The target is a DUF1934 domain-containing protein from Lachnospiraceae.

Target sequence: MKKDVMISMSGLQYMAGDDLDARPVEVMIPGTYYIKNGKGYLVYDEVMEGFENKTHNIMKFNQEKIELHRKGLIDVQMIFEKNKKNLSLYKTPYGMMNMGIAATDIQVDEQEDAIDVSVDYTLDMNGSYAADCTLSMKIRSRVSD

Starting binder sequence: EEFRFYDRYNRRLLRRLAKIALKQRARELGGEDAEAVDEIDDLESLEEVYAAYGGGEDFDDLLRELYAAVSPVQPRAQ

The two are predicted to dock like this:
């Protein structure tokens, strides 16, 4: 895998019986990939609709665990760990929110020039169910020049 | 109006997140009405509660922030 990559991401949040709102958000973003201490690292920026400020993302991953650290519009940490529930506090202008993530499946397929990541998880907030979710990422080497 | 953030995206998720945030705000203000927020079933009424709690900021920006926190993939401008 080259250091310069293109990242294709697809995220879906849905509830049981929710067909009308069950359309994934799909983006393609340039980023940086490297390995440190046996973990894959992915660094990229996003800009959400309606805002001009960037959100800086650092994703750390291996076959068992994915950590997404985000700073900018919202400062939050999302931890996906097989068969565990992870809690993350994040600050809003209106108080602290406790986000719960229970990953039920994590698949990381690492090839020479291609990394595919997928996660199935449930999301809750302040102890209340919010959605069932999928995350899919396809990471490919970019050719500079 | 017709281009509100919740008109273009997952209304059910946004309603649930907004309810949770407004319950938290009710507790932060020292109110006892957090349970009453649970009975509200639409985003338009939740916006009125938000304004009543002194939410001077744009309700759509609150929804965008809540969504950005829970989604690992952020929708971008078209």
């Amino acid at each position: 895998m080259k250091k310069d990559v293109m990242i294709s991401m697809s995220g879906l949040q849905y509830m049981a019986g929710d067909d009308l709102d069950a359309r994934p958000v799909e983006v393609m973003i340039p980023g940086t990939y490297y390995i440190k201490n046996g973990k894959g690292y992915l660094v990229y920026d996003e800009v959400m609709e309606g805002f001009e400020n960037k959100t800086h993302n650092i994703m750390k991953f291996n076959q068992e665990k994915i950590e997404l650290h985000r700073k900018g519009l919202i400062d939050v940490q999302m931890i996906f760990e097989k068969n565990k529930k992870n809690l993350s506090l994040y600050k809003t202008p209106y108080g602290m929110m406790n986000m719960g993530i229970a990953a039920t499946d994590i698949q990381v397929d690492e090839q020479e020039d291609a990394i595919d990541v997928s996660v199935d998880y449930t999301l809750d907030m302040n102890g209340s169910y919010a959605a069932d979710c999928t995350l899919s990422m396809k990471i490919r080497s970019r050719v500079s020049d | 109006e017709e281009f509100r953030f919740y008109d273009r995206y997952n209304r059910r998720l946004l309603r649930r997140l907004a309810k949770i945030a407004l319950k938290q705000r009710a507790r932060e203000l020292g109110g006892e009405d957090a349970e009453a927020v649970d009975e509200i079933d639409d985003l338009e009424s939740l916006e009125e509660v938000y304004a009543a709690y002194g939410g001077g900021e744009d309700f759509d920006d609150l929804l965008r922030e809540l969504y950005a926190a829970v989604s690992p993939v952020q929708p971008r401008a078209q």

All structures and binding outcomes described here are computed predictions, and none is a laboratory measurement.

The first design takes the starting binder as its parent and puts aspartate in place of both Leu13, which rests on target Gln13 and Ala130, and Glu65, which touches target Ile74. By the model, it is far less likely to bind, and it is discarded. No reliable pose emerges, so any explanation is tentative, but aspartate suits helices poorly and cannot supply leucine's nonpolar surface.

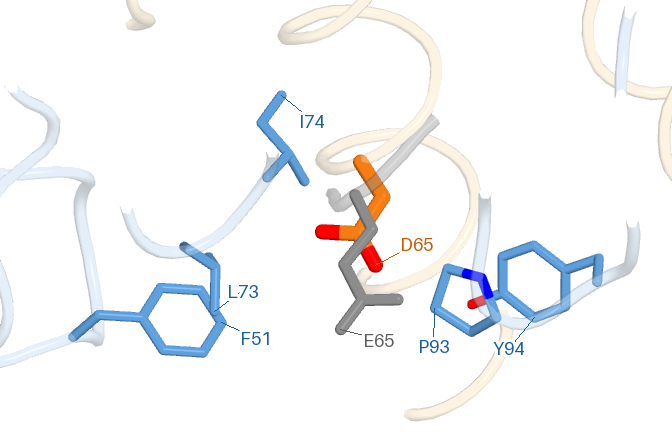
Aspartate (orange) in place of binder Glu65 (gray), with target residues including Leu73, Ile74 and Tyr94 in blue. Each close-up shows one of several predicted models, with close polar atoms joined by dashes; the text goes by what most predictions agree on, which may be fewer bonds.

The next design has tryptophan in place of Phe5, which touches target Met48, and glycine in place of Val73, which sits among target Met9, Gly11, Val25 and Val27. The pair is computed to be unfavorable. The tryptophan lies against target Phe51, while the glycine makes backbone hydrogen bonds to target Gly11 and Glu46. These probably do not repay the loss of valine's hydrophobic packing.

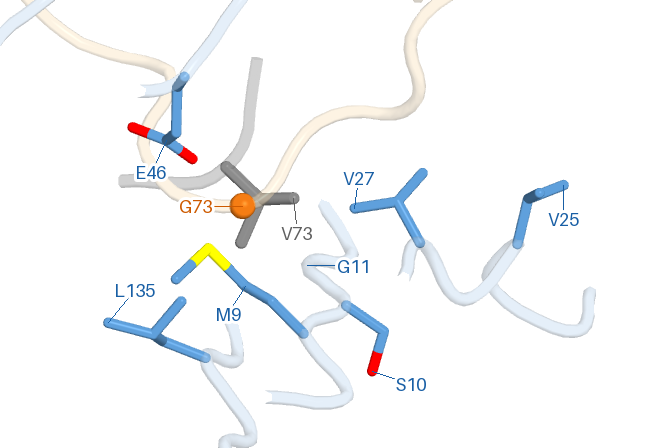
Glycine in place of binder Val73, with target Met9, Gly11, Val25 and Val27.

Methionine in place of Glu57, a loop residue with no steady target contact, comes with leucine in place of Gln74, which lies against target Glu46, Met48 and Arg70. This design is more likely to bind, by the model, and becomes the parent. The methionine reaches target Pro93. The leucine keeps glutamine's contacts, including a backbone hydrogen bond to target Glu46, and adds target Thr55. Added nonpolar packing at either site could explain the gain.

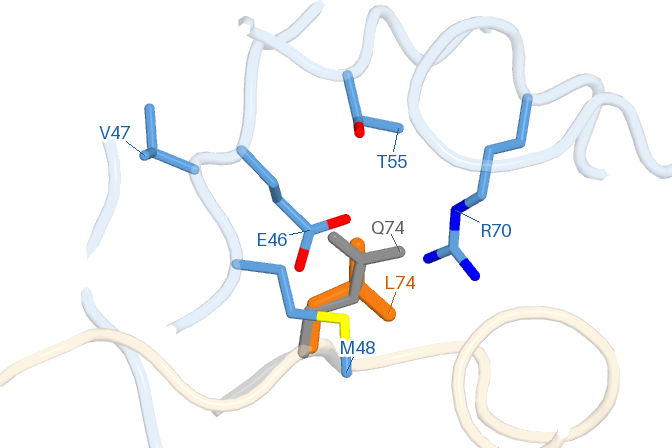
Leucine in place of binder Gln74, with target Glu46, Met48, Thr55 and Arg70.

In the binder's C-terminal loop, tryptophan goes in place of Pro72, which nestles against target Met78, Phe80 and Leu135, and glutamate in place of the new Leu74. The result is computed to be strongly unfavorable. The tryptophan hydrogen bonds to target Tyr44 and extends toward target Met59, Ile66 and Leu68. The glutamate forms a salt bridge with target Arg70 but sits near target Glu46. Crowding and like-charge repulsion may outweigh the new contacts.

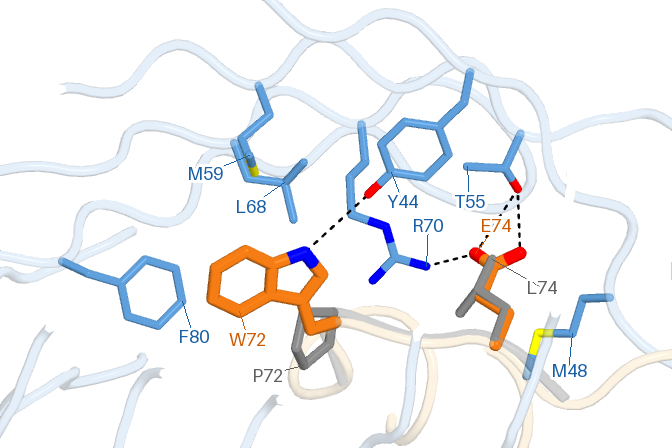
Tryptophan and glutamate in place of binder Pro72 and Leu74, with target Tyr44, Arg70 and Phe80.

Another design carries glutamine in place of Leu74 and asparagine in place of Ser71, which hydrogen bonds to target Gln13 and, through its backbone, Arg70. The model rates it less likely to bind than the parent. Asparagine preserves both bonds, but binder Tyr67 loses its own bond to target Gln13, and the glutamine misses target Thr55. Either disturbance could contribute.

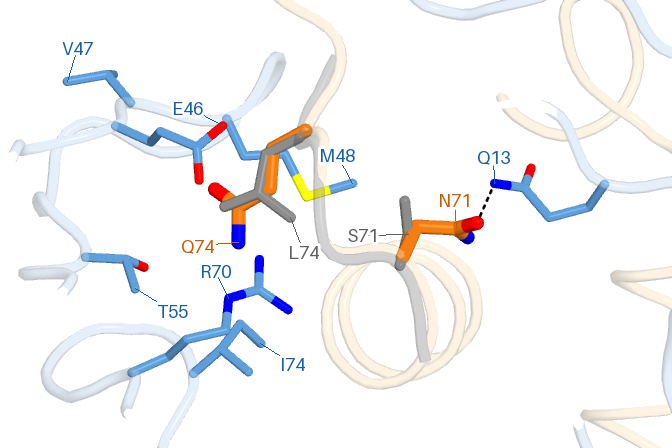
Asparagine and glutamine in place of binder Ser71 and Leu74, with target Gln13, Thr55 and Arg70.

Glutamine in place of Leu74 is also paired with proline in place of Arg25, a first-helix residue that leans on target Tyr94. This combination is computed to be highly unfavorable. The proline still touches that tyrosine, and here the glutamine hydrogen bonds to target Thr55. Proline lacks the amide hydrogen a helix relies on, so backbone strain may add to the loss of leucine.

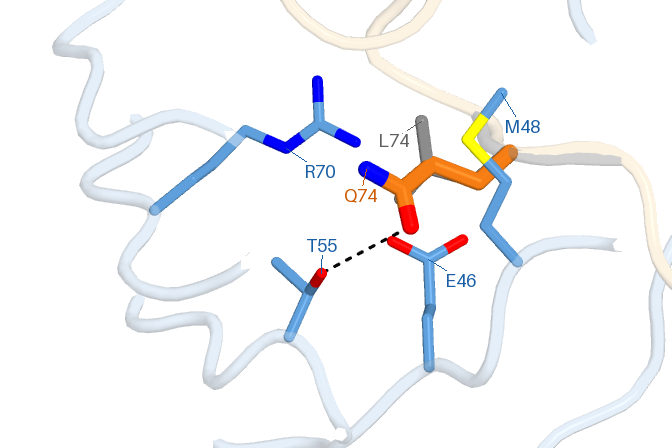
Glutamine in place of binder Leu74, with target Glu46, Met48, Thr55 and Arg70.

Next, glutamine goes in place of Glu65, which in the parent touches target Leu73, and tyrosine in place of Val73, in the patch around target Gly11. Binding is much less likely, by the model. The pose shifts, with the glutamine meeting target Pro93 and the tyrosine settling among target Val76, Met78, Met99 and Leu123. The ring is plausibly too large for valine's site.

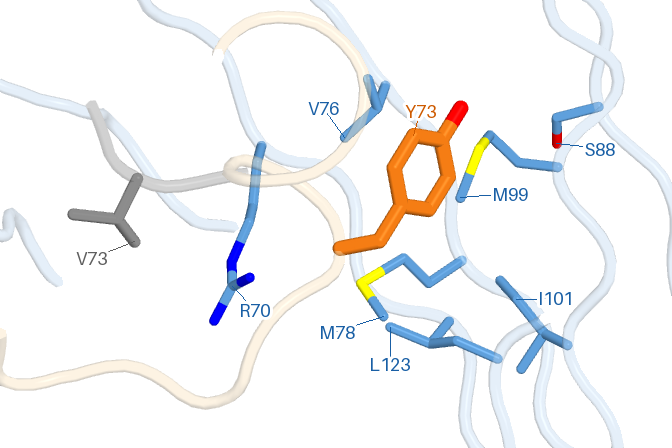
Tyrosine in place of binder Val73, with the parent overlaid on the new pose beside target Val76, Met78 and Met99.

Proline in place of Tyr9, which hydrogen bonds to target Glu49, accompanies glycine in place of Ser71, the partner of target Gln13 and Arg70. Together they are computed to be strongly unfavorable. The proline makes no lasting contact, and the glycine only grazes target Arg70 and Met78. Losing polar anchors in two separate loops is a likely cause.

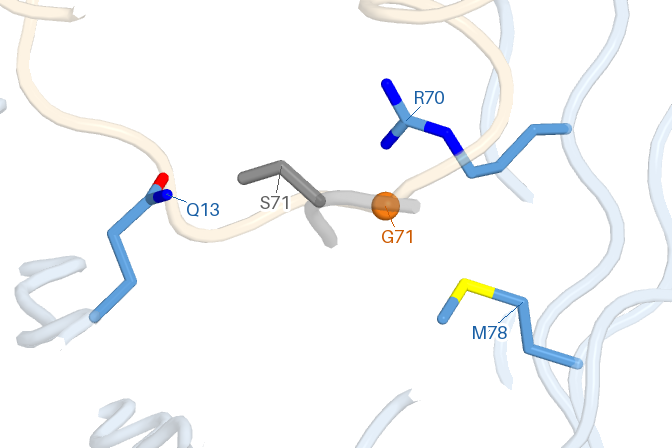
Glycine in place of binder Ser71, with target Gln13, Arg70 and Met78.

The following design has glutamate in place of Leu74 and histidine in place of Arg12, which covers target Met15 and forms a salt bridge with target Asp18. It is less likely to bind, by the model. Histidine scarcely reaches the aspartate, and glutamate again pairs with target Arg70 while lying close to target Glu46. The lost bridge and the neighboring negative charges may both carry a cost.

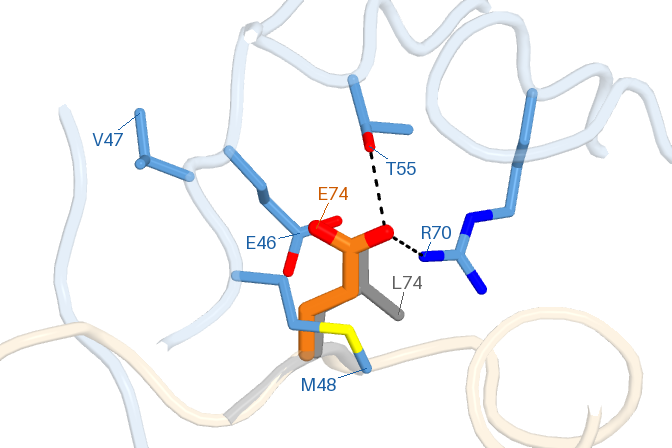
Glutamate in place of binder Leu74, with target Glu46, Thr55 and Arg70.

Isoleucine is then put in place of Leu62, which brushes target Tyr94, and phenylalanine in place of Arg76, which touches target Val27 and hydrogen bonds to the backbone of target Met28. The computed effect is unfavorable. Isoleucine settles against target Pro93 and Tyr94, while phenylalanine keeps the valine contact without the hydrogen bond. That loss may matter, as may isoleucine's weaker preference for helices.

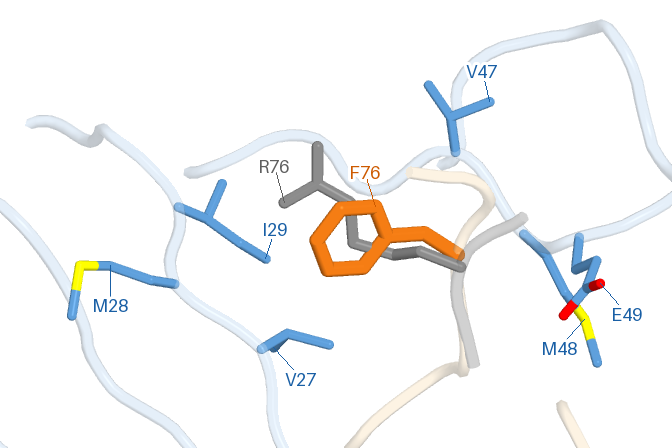
Phenylalanine in place of binder Arg76, with target Val27 and Met28.

Threonine in place of Arg25, beside target Tyr94, is combined with valine in place of Pro75, which rests on target Val25 and Met48 and shares a backbone hydrogen bond with target Glu49. By the model, this design is less likely to bind. Threonine retains the tyrosine contact, but valine moves to target Val27 and Glu46, suggesting that proline's rigidity helps position the loop.

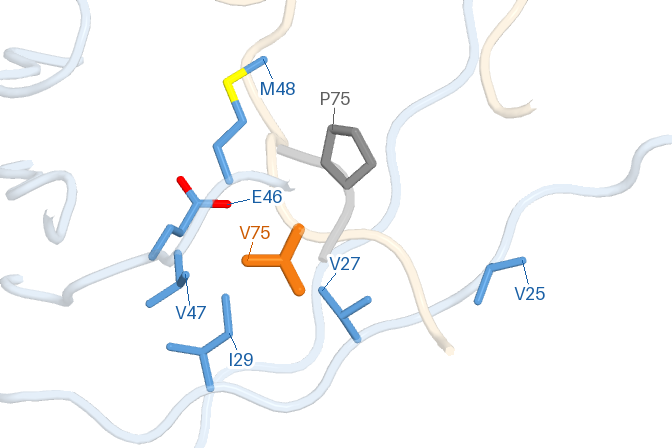
Valine in place of binder Pro75, with target Val25, Val27 and Glu46.

A further design has alanine in place of Gly30, which has no steady partner, and phenylalanine in place of Leu74, against target Glu46, Met48, Thr55 and Arg70. It is computed to be unfavorable. Alanine gains no partner and phenylalanine keeps leucine's, so their contacts do not explain the result. Elsewhere, packing loosens at target Pro93, Tyr94 and Met97.

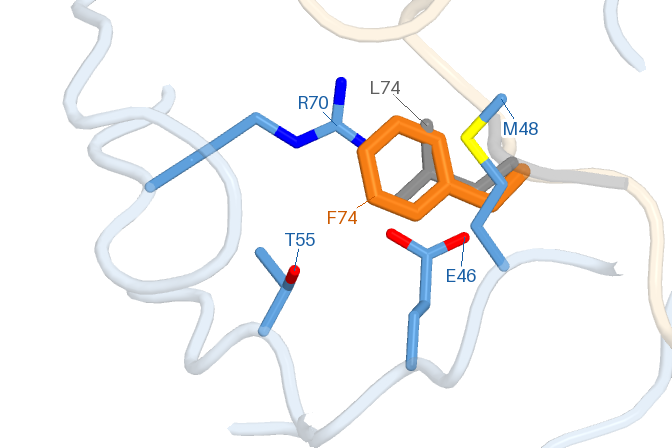
Phenylalanine in place of binder Leu74, with target Glu46, Met48, Thr55 and Arg70.

Methionine goes in place of Arg8, which forms a salt bridge with target Glu49, and phenylalanine in place of Arg64, which bonds to that glutamate's backbone and touches target Met48 and Gly50. The model finds binding far less likely. The methionine has no stable contact, and the phenylalanine lies on target Met48 and Leu73. Binder Tyr9 also releases target Glu49, so the loss of polar partners for this acidic loop probably matters.

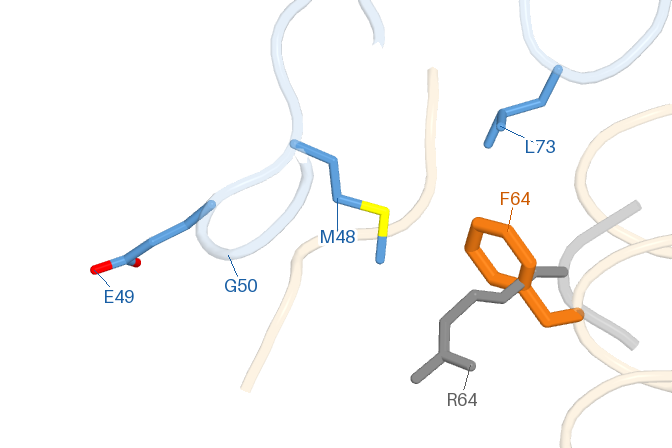
Phenylalanine in place of binder Arg64, with target Met48, Glu49, Gly50 and Leu73.

Isoleucine in place of Arg16, which lies along target Tyr129 and Ala130, comes with serine in place of Pro72, next to target Met78, Phe80 and Leu135. These changes are computed to be very unfavorable. Isoleucine retains only the alanine contact, and serine touches just target Arg70. A small polar residue presumably leaves proline's hydrophobic pocket unfilled and the loop more flexible.

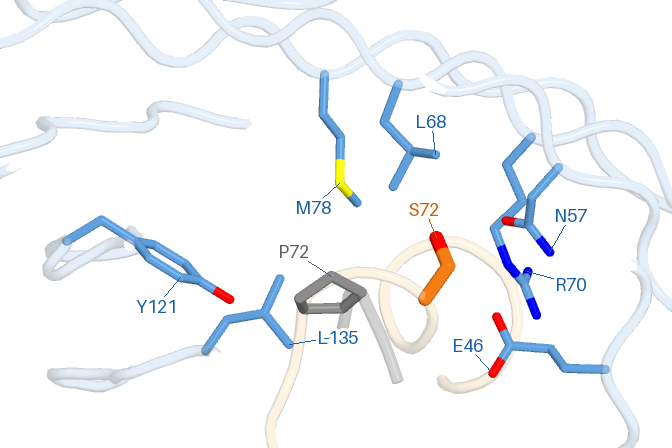
Serine in place of binder Pro72, with target Arg70, Met78 and Leu135.

The next design puts asparagine in place of Tyr9, which both touches and hydrogen bonds to target Glu49, and phenylalanine in place of Leu43, a third-helix residue without steady target contact. The pair is computed to be favorable, and this design becomes the parent. Asparagine keeps the hydrogen bond, phenylalanine stays off the target, and binder Arg16 now bonds to the backbone of target Tyr129. The contacts offer no clear explanation, though either change might steady the binder's own fold.

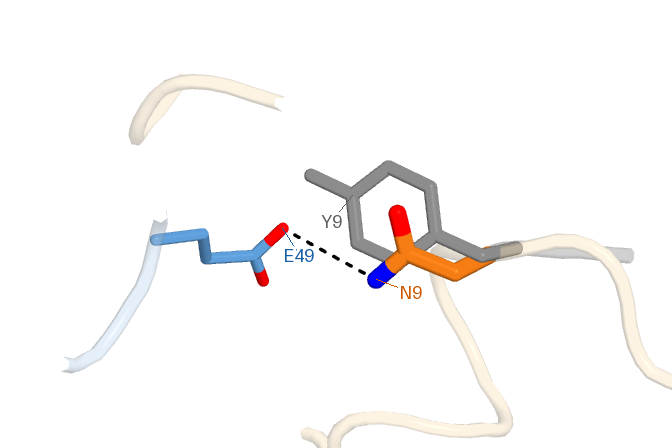
Asparagine in place of binder Tyr9, with target Glu49.

On this parent, glutamine goes in place of Arg12, the salt-bridge partner of target Asp18, and aspartate in place of Ala69, which touches target Tyr90. Binding becomes less likely, by the model. Each new residue hydrogen bonds to its predecessor's partner, and the aspartate also meets target Val76. Giving up an ion pair and setting a charge against nonpolar surface could each be costly.

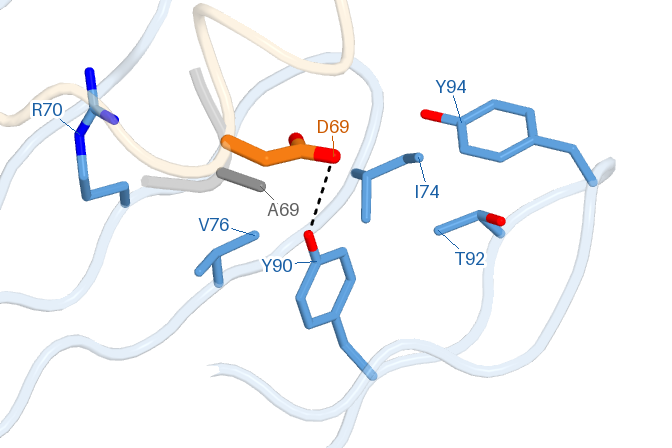
Aspartate in place of binder Ala69, with target Ile74, Val76 and Tyr90.

Arginine in place of Ala21, which touches target Met97, is paired with isoleucine in place of Val70, which sits against target Met99 and Leu123. The design is computed to be strongly unfavorable. Arginine adds a hydrogen bond to target Thr92 and isoleucine adds contact with target Gln13, but binder Asn9 and Asn10 lose their bonds to target Glu49 and Gln13. The extra bulk may disturb how the binder sits.

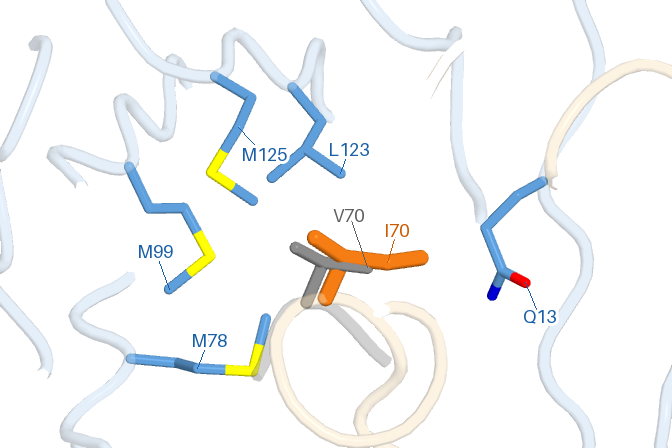
Isoleucine in place of binder Val70, with target Gln13, Met99 and Leu123.

Another design has glutamine in place of Arg11, which lacks a steady target contact, and glutamate in place of Ala21, beside target Met97. It is less likely to bind, by the model. The glutamine remains unengaged, while the glutamate hydrogen bonds to target Thr92. Binder Asn9 and Asn10 again lose their bonds. Similar losses with opposite charges at position 21 suggest a problem of size, although neither change is tested alone.

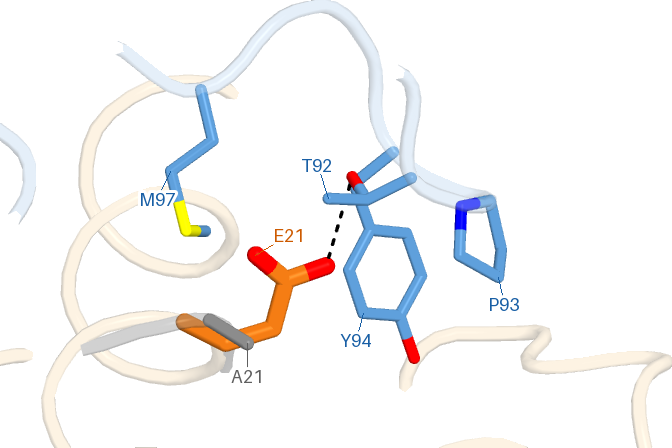
Glutamate in place of binder Ala21, with target Thr92, Tyr94 and Met97.

Tyrosine is put in place of both Glu28, which skims target Tyr94, Gly95 and Met96, and Pro75, which contacts target Val25, Met48 and Glu49. The computed outcome is highly unfavorable. Binder Tyr28 rests on target Tyr94, while binder Tyr75 touches only target Val27. As with valine at position 75, the backbone bond to target Glu49 disappears, consistent with proline setting the loop's path.

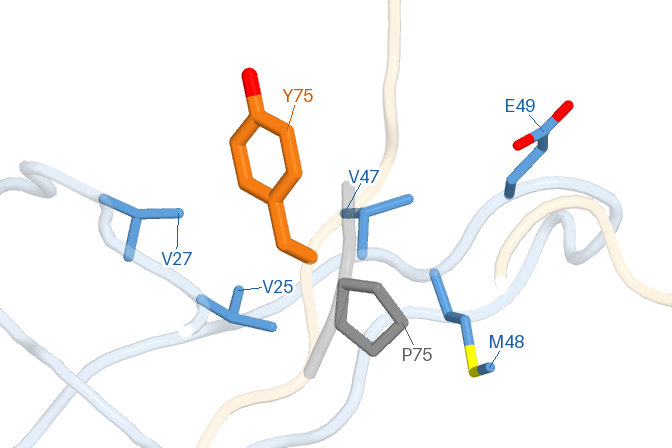
Tyrosine in place of binder Pro75, with target Val25, Val27, Met48 and Glu49.

The best design overall carries asparagine in place of Tyr9, phenylalanine in place of Leu43, methionine in place of Glu57 and leucine in place of Gln74. By the model, it is more likely to bind than the starting binder, and its interface is predicted with confidence.

Final binder sequence: EEFRFYDRNNRRLLRRLAKIALKQRARELGGEDAEAVDEIDDFESLEEVYAAYGGGMDFDDLLRELYAAVSPVLPRAQ

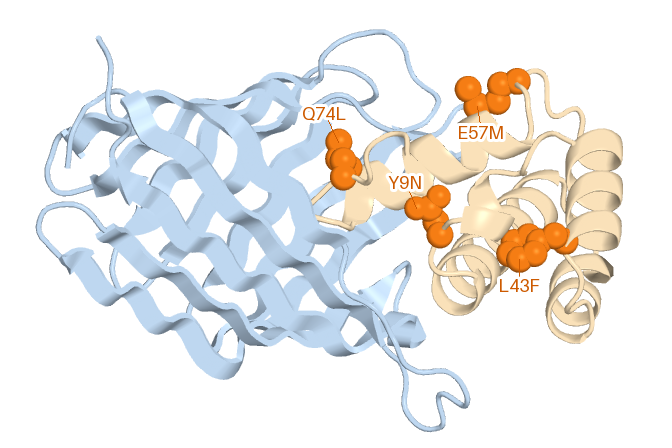
The final complex, with the target in pale blue, the binder in pale orange and the side chains that differ from the start as orange spheres.

The predictions favor a binder whose residues 70 to 75 fit closely against the target's strands, although paired changes make each single-position preference an inference. Binder Val70, Pro72 and Val73 supply compact nonpolar side chains, Ser71 hydrogen bonds to target Gln13 and Arg70, and Pro75 appears to set the loop's course. At position 74, designs with leucine are favored over those with glutamine, glutamate or phenylalanine.

Around this core, the predictions favor polar partners for target Glu49 at binder positions 8, 9 and 64, arginine at 12 facing target Asp18, hydrophobic residues at 13, 20 and 57, and alanine at 21 and 69. They disfavor aromatic rings at positions 72 to 75, glycine at 71 or 73, and proline or aspartate at the helical contacts tested. Extra contacts alone are a poor guide, since several designs gain them locally while losing established hydrogen bonds elsewhere.